The binder covers a patch of RsfS, the ribosomal silencing factor from Deferribacterales, where a sheet meets a helical stretch and a serine-bearing loop. Leucines and aromatic rings make much of this surface hydrophobic, while the sheet also displays a pair of aspartates. All structures and binding changes described here are a computational model's predictions rather than laboratory observations.

Target sequence: MAEDTLLKDIVQFLDDKKAEHIEIYKIAEKSSLADYLVIATANSNTHANSLADFILHELKGKKIEPQGLDGYRVSKWICIDFGYILLNIMCEDERNYYNLESIWGGCTKIDASQFIEAPQKQN

Starting minibinder, 93 residues: QSMKEFLSEIELDEDNPEALELAERIVELFDEYEESKDDDEESEEIYEELVDVAEEFLEANGIEYPRLDGLQGKLIIEQIYMALMFQMERRNQ

In silico complex, binder last:
Amino acid sequence: MAEDTLLKDIVQFLDDKKAEHIEIYKIAEKSSLADYLVIATANSNTHANSLADFILHELKGKKIEPQGLDGYRVSKWICIDFGYILLNIMCEDERNYYNLESIWGGCTKIDASQFIEAPQKQN
Amino acid sequence: QSMKEFLSEIELDEDNPEALELAERIVELFDEYEESKDDDEESEEIYEELVDVAEEFLEANGIEYPRLDGLQGKLIIEQIYMALMFQMERRNQ
């Protein structure tokens, strides 16, 4: 339950900032690196860095710090380690080359849309 | 090319003892890395050696490879490990 909250926050932040093709895989049964692999597409290096900045800033406000961060401002593939969640923000060409989905596609896929709230009507 | 194409280039060469030894070392180091997870300093040291041996293996086989360090590298090295394990099992059949 508490673990689902962090996953929900990350997916919602990605969607809020217009990341595309957000996918979630439960990889614990086949990988020792994390319980969940989250993959999202950015449309540019600038967008990828902006997604990372936003997520890191919002989670820092919730007293959640990453255990690792690689690729920030130097790569088309940013990887952020939140312990049991490994977040991957990739530009489209980089994502297509690595095709992480096909490698871990035998793992259970979680529908990201269940974590994304529709805007609430106000006034 | 795709990661699947990269992984398909991972082959055990029985006629090249040095490359075979490097492949076996990758498997040993990955297993040691997995067993050391309760000790951050030990696991980091093992992982650094694992990266070095994996790079040496790929270079000895003429395989162009993506980055192997950092968090991205851990994902890739795990897949190399699985490809080598799969082939070692096939050889024993």

The binder lays its fourth helix across the patch, from target Asp70 to target Trp104. Its first helix and a loop approach target Tyr97 and Tyr98, and its second helix reaches target Ser32. Each round swaps binder residues in the parent sequence, meaning the best design so far.

## Round 1: Met3→Arg/Lys37→Arg/Leu75→Lys

Binder Met3 touches target Tyr97, Tyr98 and Ile103, Lys37 hydrogen-bonds to the backbone of target Ser32, and Leu75 nestles among target Leu33, Trp77, Leu86 and Trp104. Per the model, these swaps probably lower affinity, and they are dropped. The variant cannot be placed reliably. Burying lysine's charge among hydrophobic groups is a plausible cause, though the swaps are not separated.

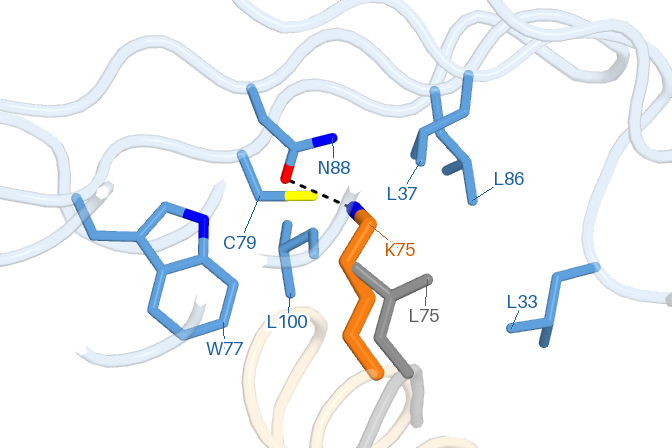
Leu75→Lys near target Leu33, Trp77 and Leu86, with the old side chain gray, the new one orange and target residues blue. The close-ups each come from a single predicted structure, whose polar contacts are dashed; some don't hold up in repeat predictions, and the text doesn't count them.

## Round 2: Arg67→Ile/Leu71→Val/Leu75→Lys

Binder Arg67, in a loop, grazes target Ser75 and Tyr98. On the fourth helix, Leu71 lies against target residues including Asp70, Cys79 and Asp81, and Leu75 occupies its hydrophobic pocket. The predicted binding verdict is strongly unfavorable. No dependable pose emerges, and suspicion falls on the lysine shared with round 1.

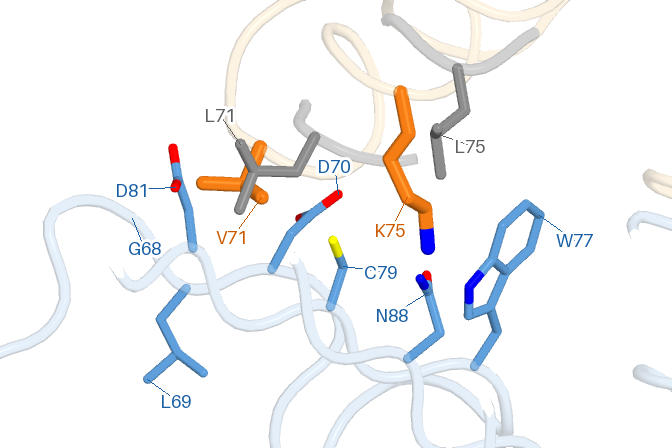
Leu75→Lys and Leu71→Val near target Asp70, Trp77, Cys79 and Asp81.

## Round 3: Leu71→Ser

Binder Leu71 presses a nonpolar side chain against target Asp70 and Asp81, with a backbone hydrogen bond to the former. This swap registers as a large predicted improvement and enters the parent sequence. Serine keeps the backbone bond and adds a hydrogen bond to target Asp81, while binder Met3, Phe6 and Glu64 gain contacts with target Tyr97. A small polar residue probably suits this acidic spot, since carboxylates are costly to cover with hydrocarbon.

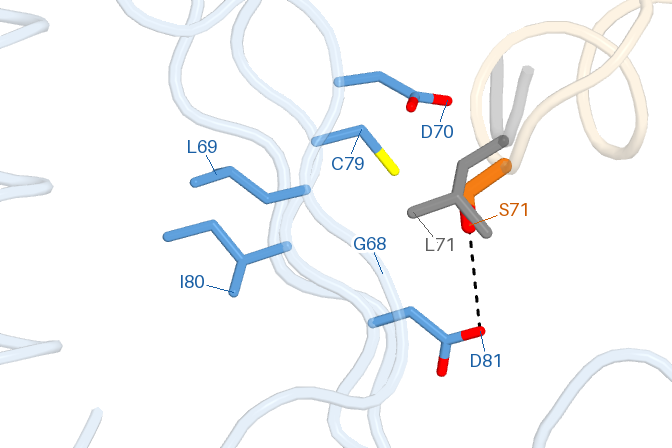
Leu71→Ser beside target Asp70, Cys79 and Asp81.

## Round 4: Pro66→Lys/Ile76→Phe

Binder Pro66, in the loop, and Ile76, on the fourth helix, both rest on target Trp77 and Tyr98. Versus the parent sequence, the variant is predicted to be the weaker binder. Lysine finds no lasting contact, and phenylalanine keeps only target Tyr98. Poorer packing on the two rings may be responsible.

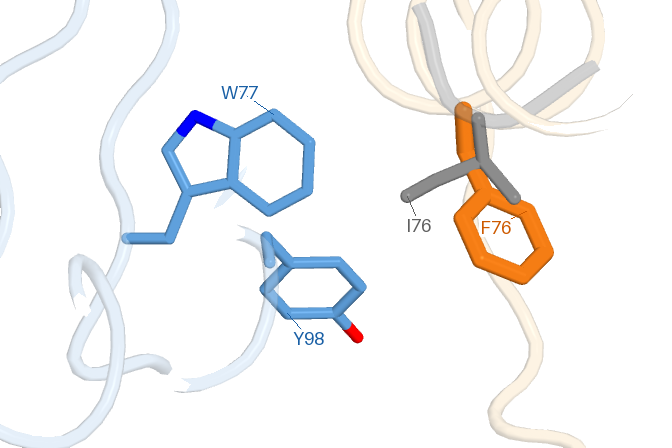
Ile76→Phe with target Trp77 and Tyr98.

## Round 5: Gln1→Leu

Gln1, at the binder's tip, only brushes target Tyr97. If leucine is introduced, binding is expected to weaken. Leucine is just as peripheral, but nearby contacts shift: binder Ser2 and Lys4 engage target Tyr97, while binder Phe6 and Glu64 stop packing against it. The contacts offer no clear explanation.

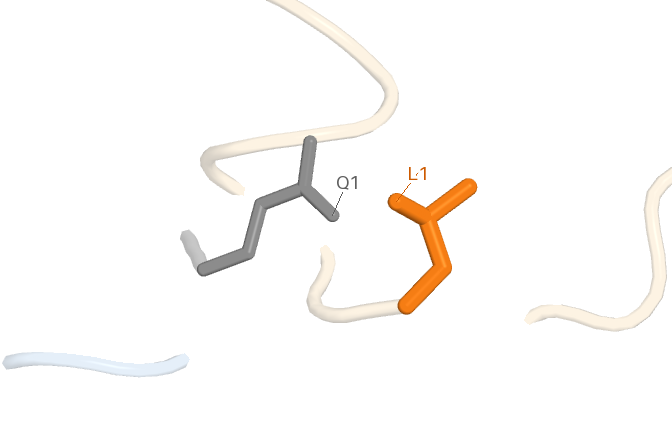
Gln1→Leu, with the old binder laid onto the new pose and no target residue near enough to draw.

## Round 6: Ile63→Leu

Binder Ile63 sits in the loop, scarcely reaching target Tyr97. Following this swap, the target is predicted to be bound about as well as before, so the parent sequence stands. Leucine makes the same glancing contact. The shift around target Tyr97 recurs, suggesting that it is not harmful in itself.

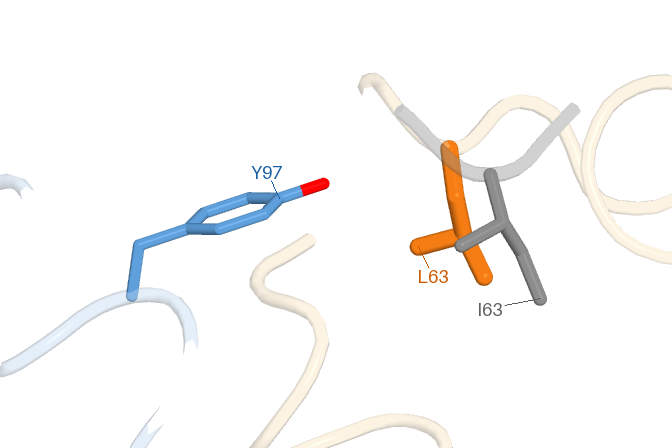
Ile63→Leu near target Tyr97.

## Round 7: Ile63→Leu/Ser71→Thr/Glu78→Leu

Alongside the peripheral Ile63, binder Ser71 hydrogen-bonds to target Asp70 and Asp81, and Glu78, on the fourth helix, bonds to target Ser31 while touching Leu33 and Trp104. Per the model, the trio probably leaves affinity about the same, and it is not kept. Threonine trades the bond to target Asp81 for packing against Cys79 and Leu86, and binder Leu78 retains only target Trp104. Neither lost hydrogen bond seems indispensable, although gains and losses could be cancelling.

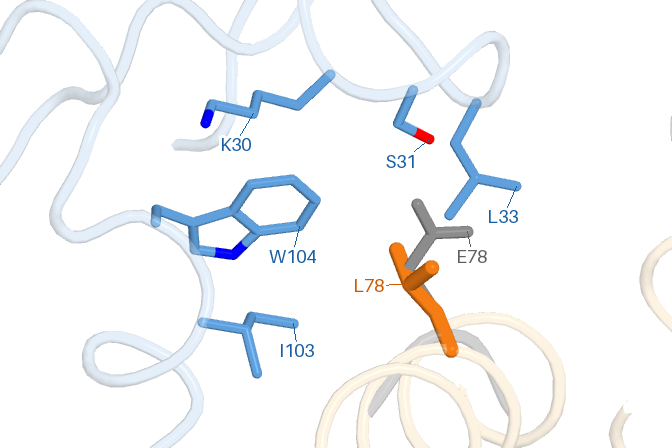
Glu78→Leu near target Ser31, Leu33 and Trp104.

## Round 8: Gln1→Val/Glu78→Tyr

Binder Gln1 skims target Tyr97, and Glu78 bonds to the target's Ser31. For this pair, the computed binding verdict is unfavorable. Tyrosine hydrogen-bonds to the backbone of target Lys30 and lies against Ser31, Leu33 and Trp104. These reasonable-looking contacts do not explain the decline, which could come from either swap.

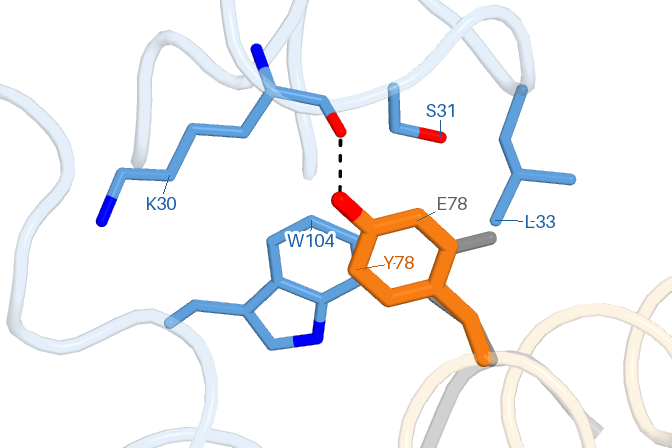
Glu78→Tyr with target Lys30, Ser31, Leu33 and Trp104.

## Round 9: Leu75→Tyr

In the current parent sequence, Leu75 is surrounded by target Leu33, Leu37, Leu86 and Leu100. The swap comes out as a large predicted regression. No trustworthy complex is obtained, but a pocket lined with leucines probably accommodates neither a bulky ring nor its hydroxyl comfortably.

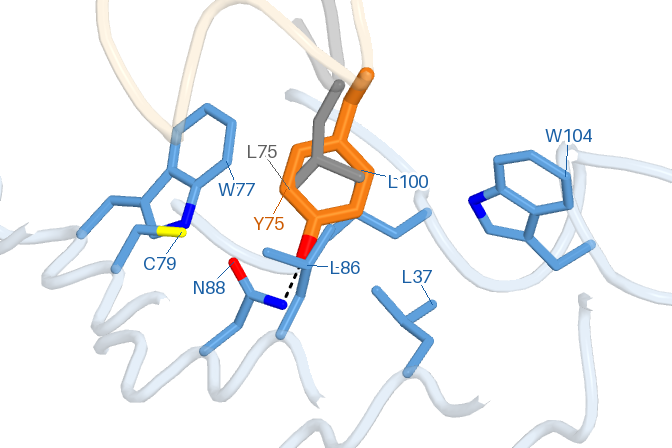
Leu75→Tyr among target Leu37, Leu86, Leu100 and Trp104.

## Round 10: Pro66→Arg/Ile76→Trp

Binder Pro66 and Ile76 share the rings of target Trp77 and Tyr98. Versus the parent sequence, this variant is modelled as a far weaker binder. Its placement is uncertain. As in round 4, a long charged residue replaces proline and an aromatic replaces isoleucine, so compact nonpolar shapes may matter at one or both sites.

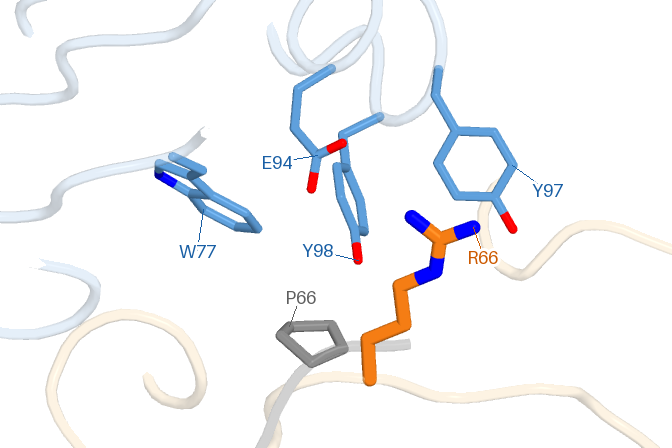
Pro66→Arg near target Trp77, Glu94, Tyr97 and Tyr98.

## Round 11: Lys74→Glu/Glu78→Asp

Binder Lys74 and Glu78, a helical turn apart, both touch target Leu33, and the glutamate also meets target Ser31 and Trp104. If these swaps are made, binding is predicted to weaken. Both new residues keep the old partners, leaving the cause unclear. Extra negative charge near an acidic target surface is one possibility.

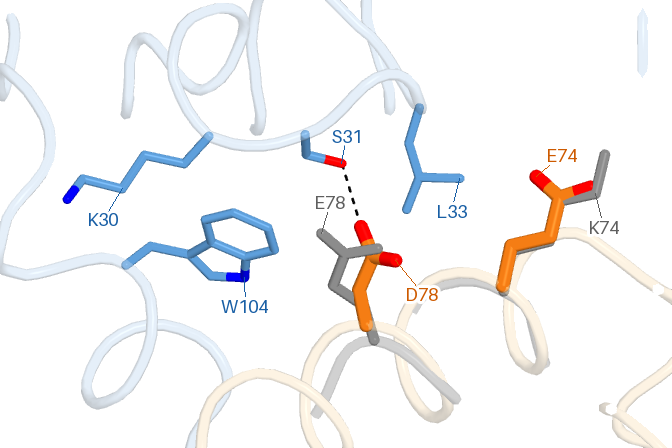
Glu78→Asp and Lys74→Glu with target Lys30, Ser31, Leu33 and Trp104.

## Round 12: Gln72→Leu/Gln79→Thr

On the fourth helix, binder Gln72 packs against and hydrogen-bonds with target Asp70 and Trp77, while Gln79 bonds to the backbone of target Tyr98 and touches Ile103. Following these swaps, the target is predicted to be bound better, and both are carried forward. Leucine gives up the bond to target Trp77 but keeps the other contacts and adds Cys79. Threonine stays against target Ile103 and hydrogen-bonds to Trp104. Either added hydrophobic packing or the shorter polar side chain could account for the gain.

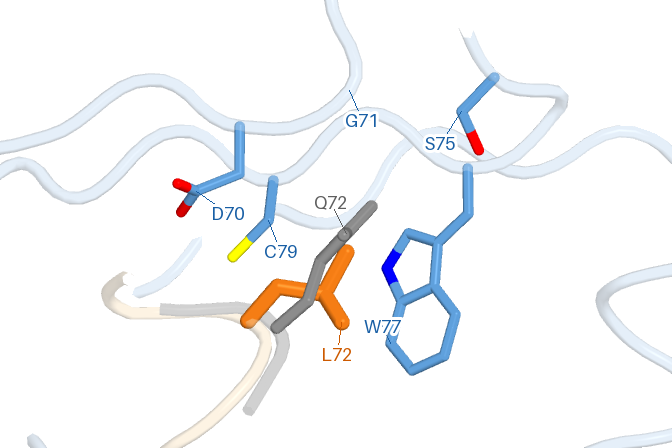
Gln72→Leu beside target Asp70, Trp77 and Cys79.

## Round 13: Glu18→Lys

Binder Glu18, on the second helix, has no persistent contact with the target. Per the model, reversing its charge probably lowers affinity. Lysine finds no partner either, so direct contacts cannot explain this result.

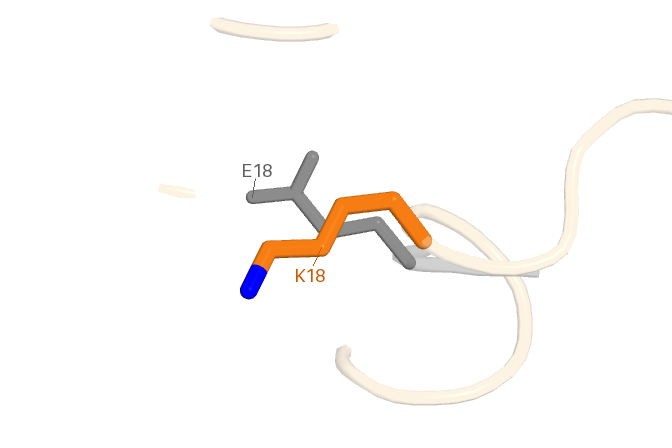
Glu18→Lys, with no target residue close enough to show.

## Round 14: Glu64→Pro/Glu78→Leu

Binder Glu64, in the loop, leans on target Tyr97 and makes a backbone hydrogen bond to it, while Glu78 meets target Ser31 and Trp104. The predicted binding verdict is strongly unfavorable. The model settles on no convincing pose. Because Glu78→Leu is tolerated in round 7, albeit in different company, proline is the likelier culprit: it lacks an amide hydrogen and constrains the backbone.

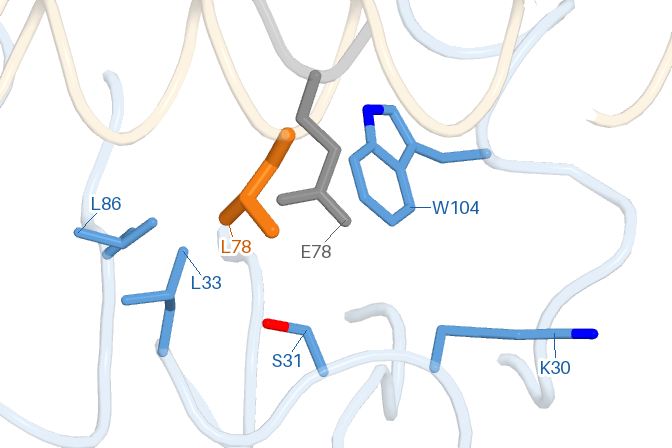
Glu78→Leu near target Ser31, Leu33, Leu86 and Trp104.

## Round 15: Met82→His

Binder Met82, further along the fourth helix, covers target Ile103 and Trp104. The swap registers as essentially no change in predicted binding, and methionine stays. Histidine preserves both contacts and also reaches target Lys30, suggesting that this position has some latitude.

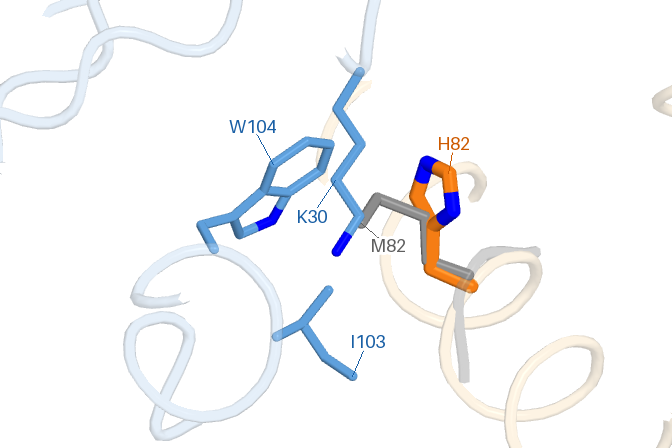
Met82→His with target Lys30, Ile103 and Trp104.

## Round 16: Phe6→Gln/Tyr33→Phe/Glu64→Arg

Binder Phe6, on the first helix, contacts target Tyr97 and Tyr98. Binder Tyr33, on the second, has no steady target partner, and Glu64 holds target Tyr97. Versus the parent sequence, this variant is predicted to be the stronger binder, and all three swaps are kept. Arginine preserves the contacts with target Tyr97 and adds a salt bridge to Glu94. Glutamine hydrogen-bonds to the same tyrosine, and the new phenylalanine stays off the interface. Charge pairing is an attractive explanation, but it is not tested alone.

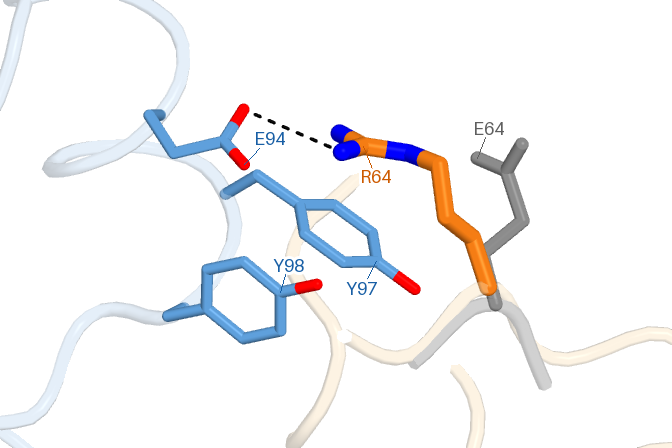
Glu64→Arg beside target Glu94, Tyr97 and Tyr98.

## Round 17: Leu75→Tyr

Binder Leu75 now sits among target Leu33, Leu37, Leu86 and Trp104. If tyrosine is introduced into this newer parent sequence, binding is expected to weaken sharply. The ring reaches target Trp77 and Leu100 but loses Leu33 and Leu86, and hydrogen bonds elsewhere to target Ser32 and Ser102 disappear. An oversized side chain here may unseat the wider interface.

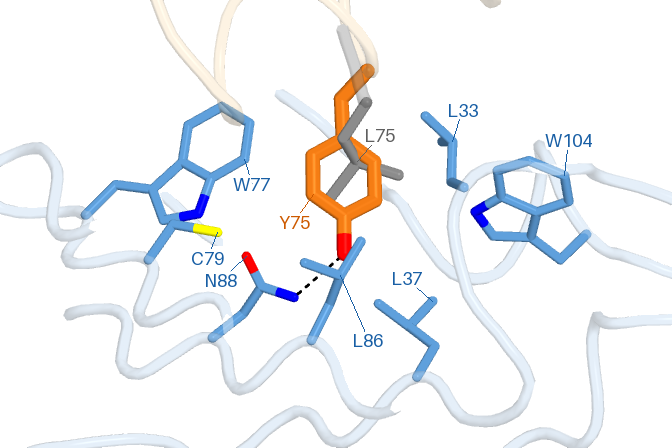
Leu75→Tyr among target Leu33, Leu37, Trp77, Leu86 and Trp104.

## Round 18: Glu34→His/Pro66→Leu

Binder Glu34, on the second helix, hydrogen-bonds to target Ser32, and Pro66 rests on target Trp77 and Tyr98. Following these swaps, the model expects the target to be bound less well. Histidine loses the serine, whereas leucine keeps both rings and adds a backbone bond to target Tyr98. The lost hydrogen bond may matter, but so may loop rigidity, since every variant replacing this proline fares worse.

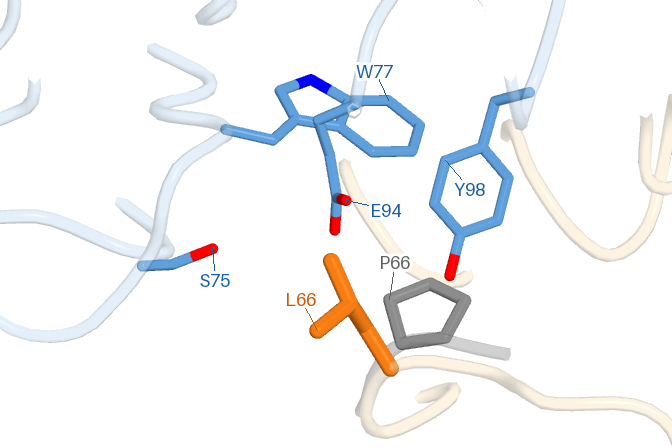
Pro66→Leu near target Ser75, Trp77, Glu94 and Tyr98.

## Round 19: Lys4→Met/Ala83→Gln

Binder Lys4, on the first helix, bonds to the backbone of target Ser102 and touches Ile103, which binder Ala83 hardly reaches from the fourth helix. The pair comes out as a predicted improvement and is kept. Both new side chains lie against target Ile103. Fuller coverage of that hydrophobic residue plausibly outweighs the lost hydrogen bond.

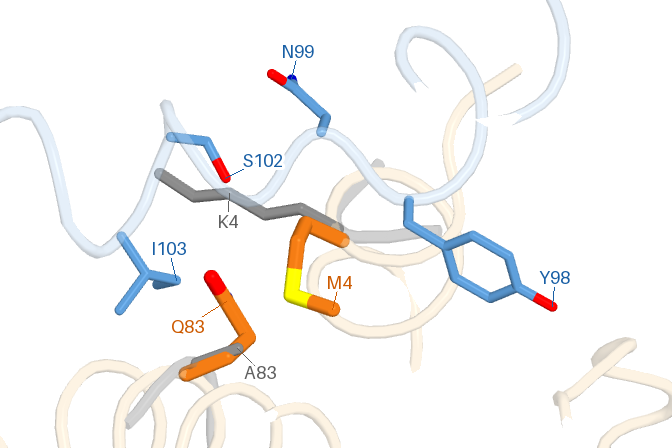
Lys4→Met and Ala83→Gln with target Tyr98, Asn99, Ser102 and Ile103.

## What this target wants

The best design carries Lys4→Met/Phe6→Gln/Tyr33→Phe/Glu64→Arg/Leu71→Ser/Gln72→Leu/Gln79→Thr/Ala83→Gln. It is predicted to bind far better than the start, with a confidently modelled interface.

Final sequence: QSMMEQLSEIELDEDNPEALELAERIVELFDEFEESKDDDEESEEIYEELVDVAEEFLEANGIRYPRLDGSLGKLIIETIYMQLMFQMERRNQ

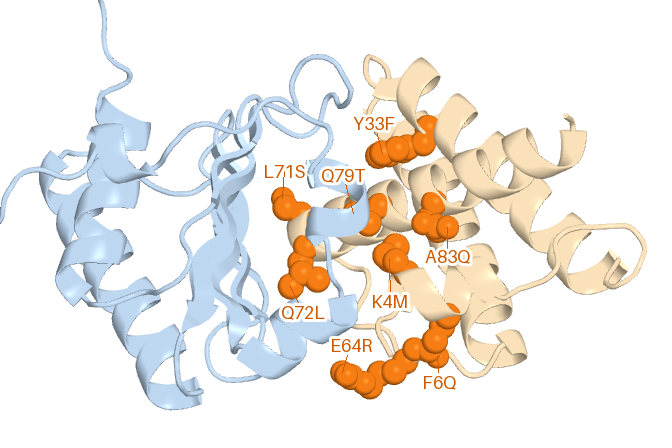
The final complex, with the target pale blue, the binder pale orange and side chains that differ from the start as orange spheres.

The predictions favor an interface carried by the binder's fourth helix. The clearest preferences are leucine at position 75, in the target's hydrophobic pocket, and a small polar residue at 71, beside target Asp70 and Asp81.

Evidence from combined swaps is less specific. It supports binder Leu72 and Ile76 against target Trp77, binder Thr79 bonding to target Trp104, and long uncharged side chains at binder positions 4 and 83 around target Ile103. In the binder's loop, it favors Pro66 on the target's aromatic rings and Arg64 opposite target Glu94. At the rim, binder Gln6 and Glu34 supply hydrogen bonds to target Tyr97 and Ser32, respectively, while positions 63 and 82 appear more forgiving.

The predictions argue most firmly against tyrosine at binder position 75. More tentatively, they discourage lysine there, proline at 64, aromatic bulk at 76 and giving up the proline at 66.